# Nanobody mutations against a Bacteroidota thioredoxin domain

The target was a thioredoxin domain-containing protein from Bacteroidota. Its site comprised the region around the WCGPC motif, a neighboring helix and adjacent loops. Every structure and binding outcome described here was computed, and none was measured.

Target sequence: MNIKLVNFEQLKPAYINNDDVLYVVNFWATWCGPCVKELPHFMEVYEEFKSNKKFKMILVSLDDSDNLETAVKSFIVRMNLKGEIYLLDDIKKMNEWIPAVNKDWSGSIPATLVIKNGQTLSFDSRELSKNELIERIEKYL

Starting nanobody (VHH, 114 residues): DVQLQESGGGLVQAGGSLRLSCAASGSSISNLNPGWWRQAPGKEREFVARIFFGRAQLLADSVKGRFTISIDSAENTLALQMNRLKPEDTAVYYCFAEGTDDYWGQGTQVTVSS

Predicted complex (target, then binder):
């Protein structure tokens, strides 16, 4: 199981790159019911696109880091989560990094950022269907 | 199941203050990342303030320096202290909590007269 505990400055290089790769960044937590509903769709899309060198999926947990070795790792196994997985633990700077992810974001999850070459292509602070996710990927890939 | 009830709205002159309260039942409010949203007539609902993990605060730019958000764990309530109120703060204010689902209160009207 490959999950990294990061602050926001450590997270940014995971998806802010000038490499012409389409990054799909999903913010979730183990306690988030709508996240649980959408993540299987994200994993289906990951399996479909993972061999494309211009596509990358980044999963970012907003769980309390005290739960990393328990609830978070257990959830990753149970949901068969794949891709690059991070736990973002930067509670003290939430008023800085939440707007830095997207200007008007309230921090509500699930949220999905689609980004290429450091430029935000779409941001959704809601549950996405499989078709909605594919539509965003195909539009910009 | 979580239930949220707002109180403390009313009419106030510009420059004045109000304190909104949101009582939670069904769960501890500090575990729900609670906050406040508002909706002005003819506008979409907009974010005002939240507390994450019972301690980390996020405020919308339009209210920073004027509004303060806090939790009273003993009373299981969320508060919004609103100072130096402006007519553009006129709206229905909604308490929000994020648990297994999203929970909303019924709203309380705040009207700021010039």

Numbering ran sequentially along each chain, without an antibody scheme. In the starting model, the binder's CDR3 lay against target W31, G33, S108 and I109. CDR2 covered target D64, the surface from I91 to P99 and the S106 loop, which binder framework residues W37 and F47 also touched. All mutations were in the binder, and each variant was built from and compared with the best design so far, called the reference.

## CDR2 at the target helix

For the L58I variant, predicted affinity fell relative to the reference. Binder L58 had rested against target N95, I98, P99 and S106. The isoleucine variant could not be placed reliably, so no contacts explained the loss, although a difference between two isomers suggested that shape mattered. Leucine stayed.

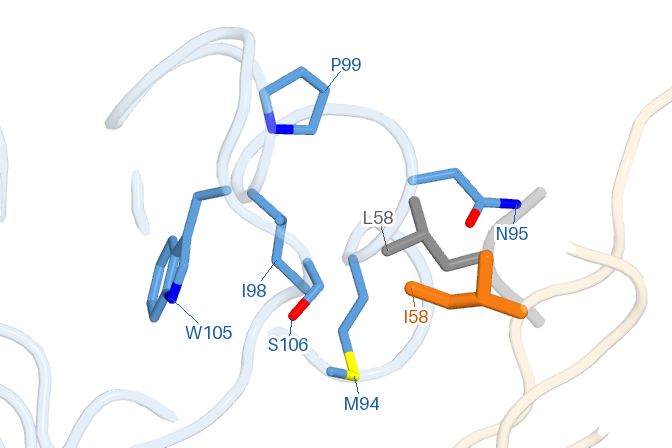
L58I beside target N95, I98, P99 and S106, with the old side chain gray, the new one orange and target residues blue. Throughout, dashed lines are the polar contacts of just the one model drawn; the discussion ignores those that don't recur across predictions.

The short version for L58Y: likely no change in predicted binding. The pose was uncertain, leaving it unknown whether tyrosine took over leucine's contacts with the target helix. A large aromatic side chain seemed tolerable, but the mutation was not kept.

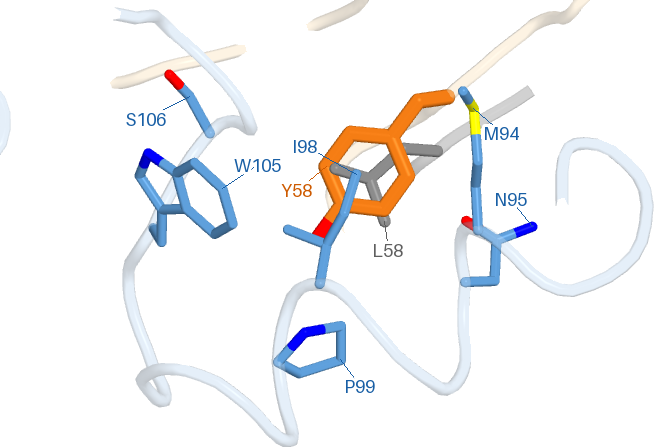
L58Y with target N95, I98, P99 and S106.

## The target loops and the helix between them

The predicted affinity of the E98Q variant came out ahead of the reference. Like the glutamate, binder Q98 lay against target W31 and S108 and hydrogen-bonded to the backbone of target I109. Elsewhere, binder A56 lost contact with target I91. The neutral amide probably preserved the hydrogen bond without the cost of partly burying a charge. This variant became the reference.

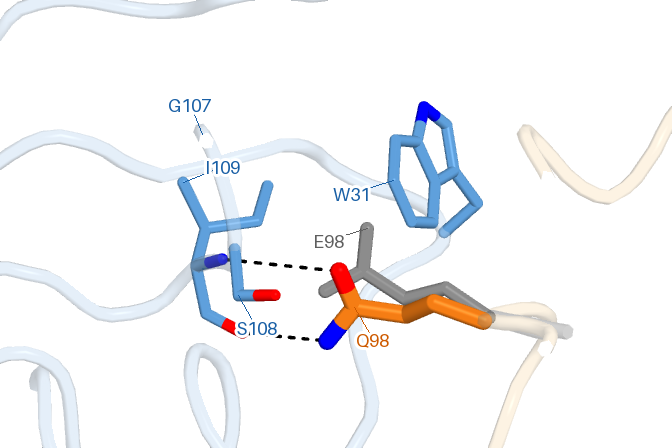
E98Q with target W31, G107, S108 and I109.

The computed effect of F53R on binding was favorable. Binder F53 had touched target I91 and M94. Arginine kept the I91 contact, reached target D64, hydrogen-bonded to the backbone of target L62 and formed a salt bridge with target D89. A long cationic side chain apparently suited this acidic edge better than a ring did. F53R was carried forward.

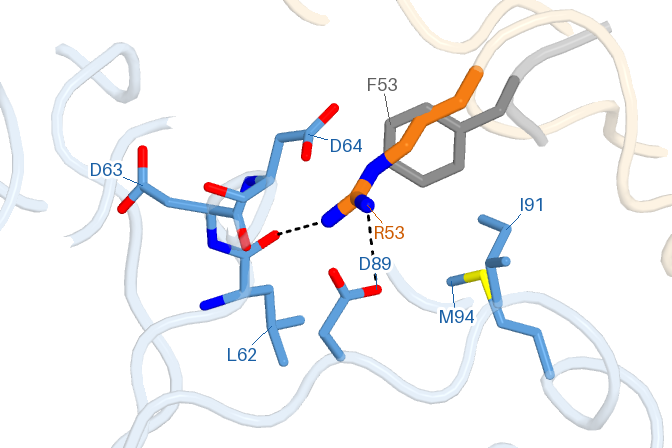
F53R with target L62, D64, D89, I91 and M94.

The next mutation modeled was L58Q, and it appeared to impair binding severely. Leucine had contacted target N95, I98, P99 and S106, whereas the glutamine variant had no dependable pose. A polar amide was plausibly a poor match for this largely nonpolar patch, and leucine was retained.

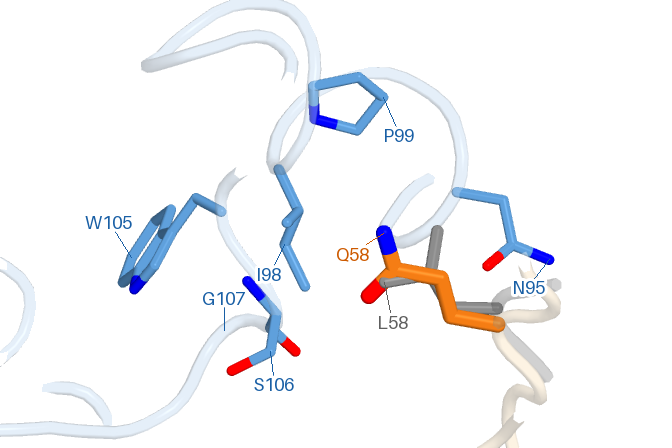
L58Q with target N95, I98, P99 and S106.

## CDR1 and CDR3 around target W31

Of the reference and the N33K variant, the better predicted binder was the reference. Binder N33 had only grazed target W31, and lysine made fuller contact with it. Binder F52 also gained target I91, while binder W37 lost target S106. That loss, or the cost of bringing a charge into the interface, may have outweighed the gains. N33K was dropped.

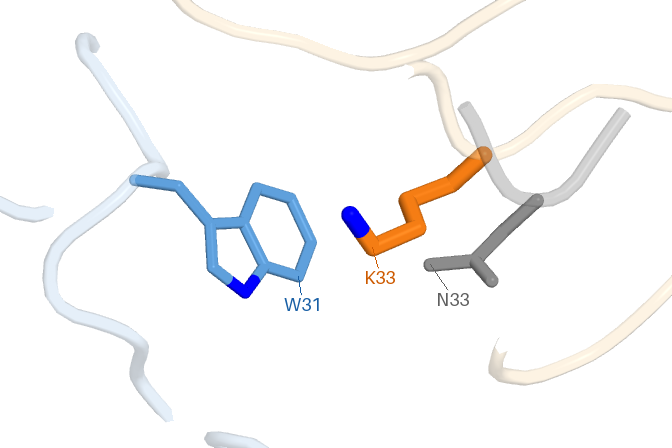
N33K beside target W31.

With T100W, predicted affinity rose relative to the reference. Binder T100 had made a backbone-to-backbone hydrogen bond with target G33. Tryptophan preserved it and added contacts with target W31, C32, G33 and V36. The broad indole probably helped by covering more of the motif's surface. This variant became the reference.

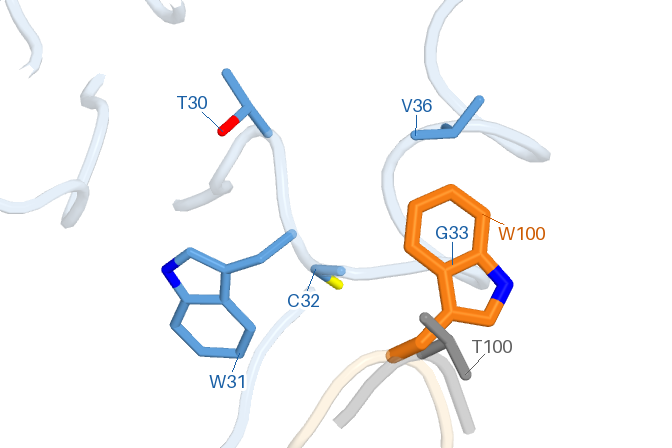
T100W with target W31, C32, G33 and V36.

## Across the CDR face

The short version for N33F, A56G, L58F and W100S together: likely better binding, as modeled. Binder N33 had lacked a consistent partner, whereas F33 reached target W31, M94 and G107. Binder F58 retained the contacts leucine had in this reference, target N95, P99 and S106, and added M94 and I98. Binder G56 gave up alanine's contact with target N95, and binder S100 only skimmed the motif that tryptophan had covered.

The neighbors shifted too. Binder L59 gained a backbone hydrogen bond to target N95, and binder G99 now made the backbone bond to target G33. Binder F52 exchanged target I98 for I91, and binder Q98 lost target W31. The two new rings may have offset the lost tryptophan, but no single mutation could be credited. All four were carried forward.

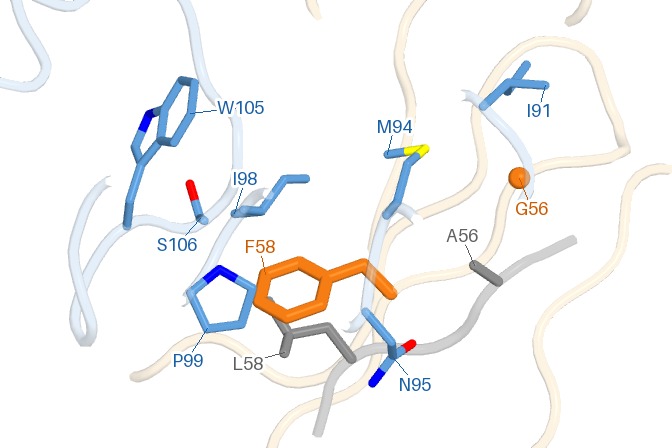
L58F and A56G with target I91, M94, N95, I98, P99 and S106.

The variant combining F52L, F58V, L59Y and S100T came out even with the reference in predicted affinity. Binder L52 preserved the contacts with target I91 and M94, and binder T100 remained as peripheral as serine. Binder V58 held target M94, N95 and I98 but lost P99 and S106, while binder Y59 lost the bond to target N95. New hydrogen bonds, from binder R50 to target S106 and from binder R53 to the target L62 backbone, may have compensated. The reference stood.

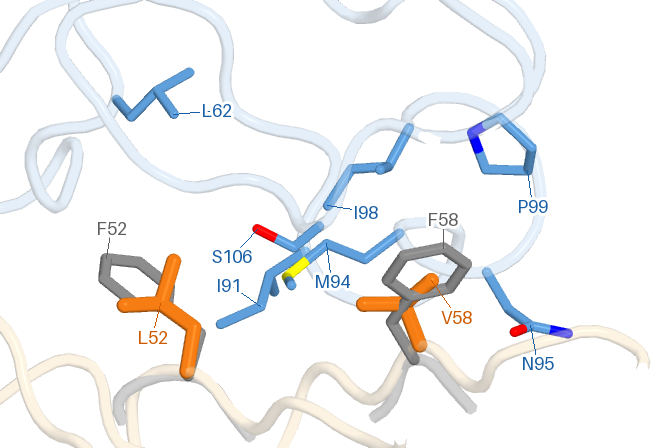
F58V and F52L with target I91, M94, N95, I98, P99 and S106.

The joint effect of F33E, F58I, F96M and S100R on predicted binding was strongly detrimental. Binder E33 kept target W31 but lost M94 and G107, and binder I58 kept only target N95 and I98. Binder positions 96 and 100 stayed marginal. Binder F52 lost target I91 and binder R53 no longer rested on target D64, although binder Q57 gained a backbone bond to target N95. Reduced nonpolar cover around target M94 was a plausible cause, but the four effects could not be separated. None was kept.

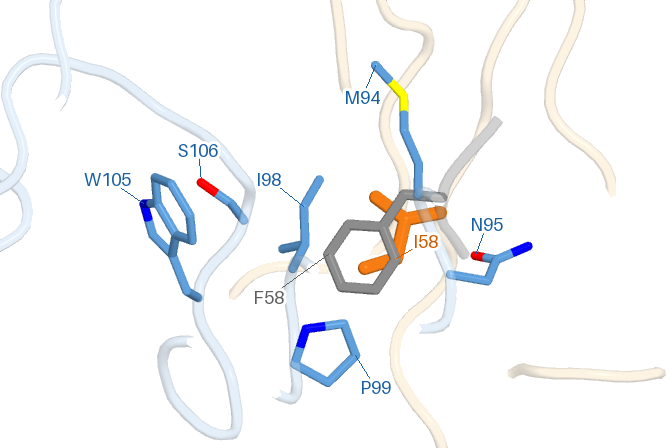
F58I, one of the four mutations, with target M94, N95, I98, P99 and S106.

## The CDR3 backbone and the acidic edge

G99I was modeled next, and it appeared to weaken binding greatly. Binder G99 had hydrogen-bonded to target G33, backbone to backbone. Isoleucine lost that bond and merely brushed target W31, G33 and P34. Added contacts of binder R50 with target S108 and binder R55 with target I91 did not make up for it. Glycine probably allowed a close approach or backbone conformation that a bulkier residue could not, and it stayed.

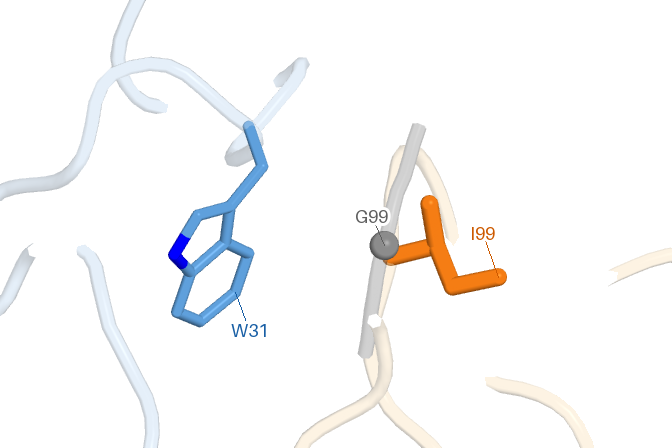
G99I beside target W31.

Between the reference and the R53K variant, neither was predicted to bind better. In this reference, binder R53 lay against target D64 and formed a salt bridge with it, and lysine reproduced both interactions. A positive charge on a long, flexible chain seemed sufficient. Arginine was retained.

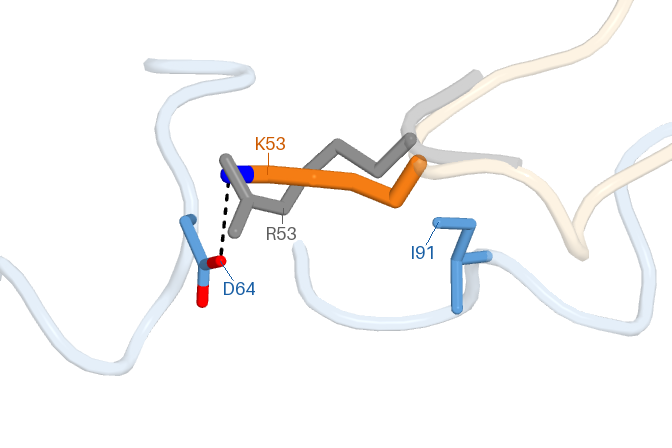
R53K with target D64 and I91.

For G99P, predicted affinity fell far below that of the reference. Proline touched target C32 but lost glycine's backbone bond to target G33, while binder R50 and R55 gained the same contacts as with G99I. Proline has no amide hydrogen and restricts the backbone, so the result again pointed to a need for glycine's geometry. It was discarded.

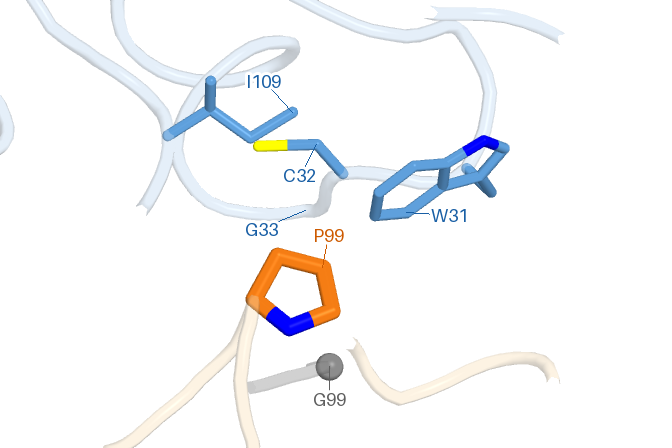
G99P with target W31, C32, G33 and I109, the old binder superimposed on the new pose.

## CDR2 side chains and the flanking loops

The short version for R50L, F52S, R55V and F58S together: much worse predicted binding. In the reference, binder R50 hydrogen-bonded to target S108, binder F52 and F58 covered the patch around target M94, and binder R55 made only glancing contact. The variant gave no trustworthy pose. Removing two rings and a hydrogen-bond donor probably stripped too much from the interface, though no one mutation could be blamed. The reference stood.

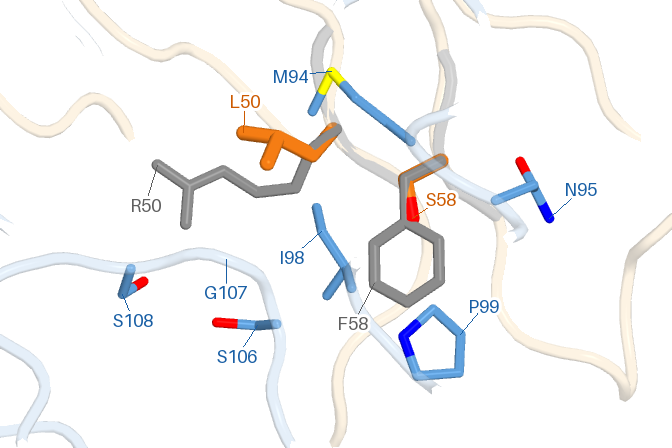
F58S and R50L with target M94, I98, P99, S106 and S108, the variant superimposed on the reference pose.

The computed affinity of the D101P variant came out far behind the reference. Binder D101 had scarcely touched target P34, and proline had no stable contact. However, binder G99 lost its bond to target G33. Binder F33 also traded target G107 for L62, and binder R50 gained a bond to the target S106 backbone. Proline probably acted indirectly, by reshaping CDR3, and was not kept.

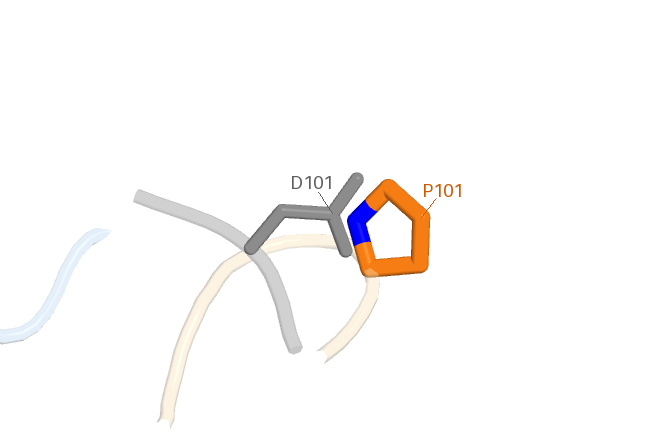
D101P, the old binder superimposed on the new pose, with no target residue near enough to be drawn.

The combined effect of F33S, F52T, F58L and Q98M on modeled binding was highly unfavorable. All three binder phenylalanines had touched target M94, and binder Q98 had bonded to the target I109 backbone. The variant's placement was too uncertain to read new contacts. Smaller side chains presumably covered less surface, and methionine could not replace the amide's hydrogen bonding. The set was dropped.

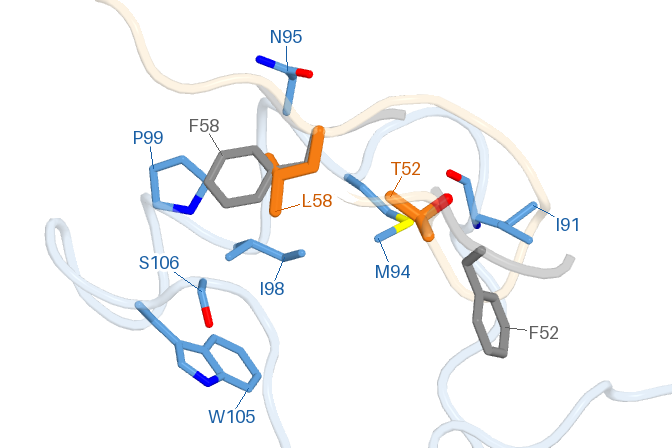
F58L and F52T with target I91, M94, I98, P99 and S106, the variant superimposed on the reference pose.

Modeled on its own, F58I appeared to impair binding. Isoleucine kept target M94 and I98 but lost N95, P99 and S106, and binder F33 also lost target M94. Binder R50 gained contact with target S106, and binder R53 reached target I91 and formed a salt bridge with target D89, but these did not restore the balance. The ring apparently spanned this patch better, so phenylalanine stayed.

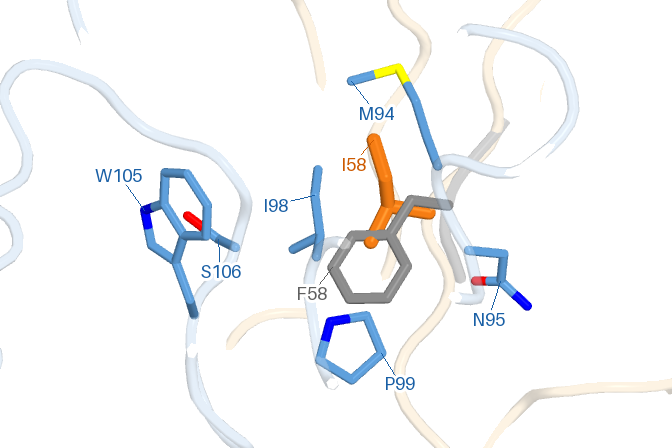
F58I with target M94, N95, I98, P99 and S106.

## The whole interface

The best design carried N33F, F53R, A56G, L58F, E98Q and T100S. It was predicted to bind far better than the starting nanobody, and its interface was modeled with confidence.

Final sequence: DVQLQESGGGLVQAGGSLRLSCAASGSSISNLFPGWWRQAPGKEREFVARIFRGRGQFLADSVKGRFTISIDSAENTLALQMNRLKPEDTAVYYCFAQGSDDYWGQGTQVTVSS

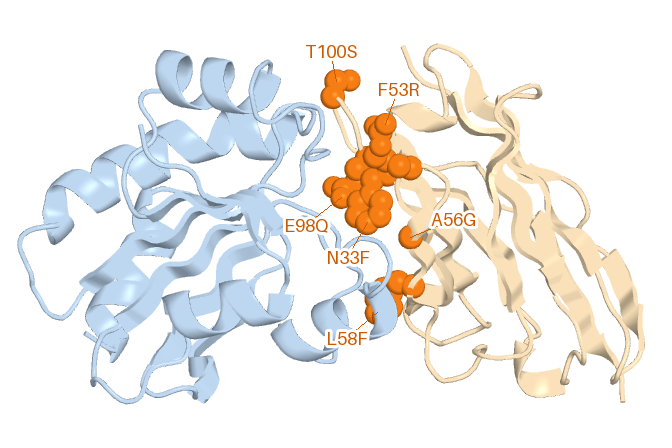
The final complex, with the target pale blue, the binder pale orange and side chains differing from the start as orange spheres.

The predictions favored nonpolar cover over target W31, I91, M94, I98 and P99, supplied by phenylalanines at binder positions 33, 52 and 58. Only at 58 was phenylalanine replaced in isolation, and a combination including L52 and V58 held level, so rings were not required everywhere. They also favored arginine or lysine at binder 53, facing target D64 and D89, neutral glutamine at binder 98 for the target I109 backbone, and glycine at binder 99 against target G33. Binder W37, F47 and R50 supported the target S106 loop, while binder 100 benefited from tryptophan but could be small in the final setting.

The models disfavored isoleucine or glutamine at binder 58, lysine at 33, isoleucine or proline at 99, proline at 101, and combinations that replaced interface rings with small polar or charged side chains.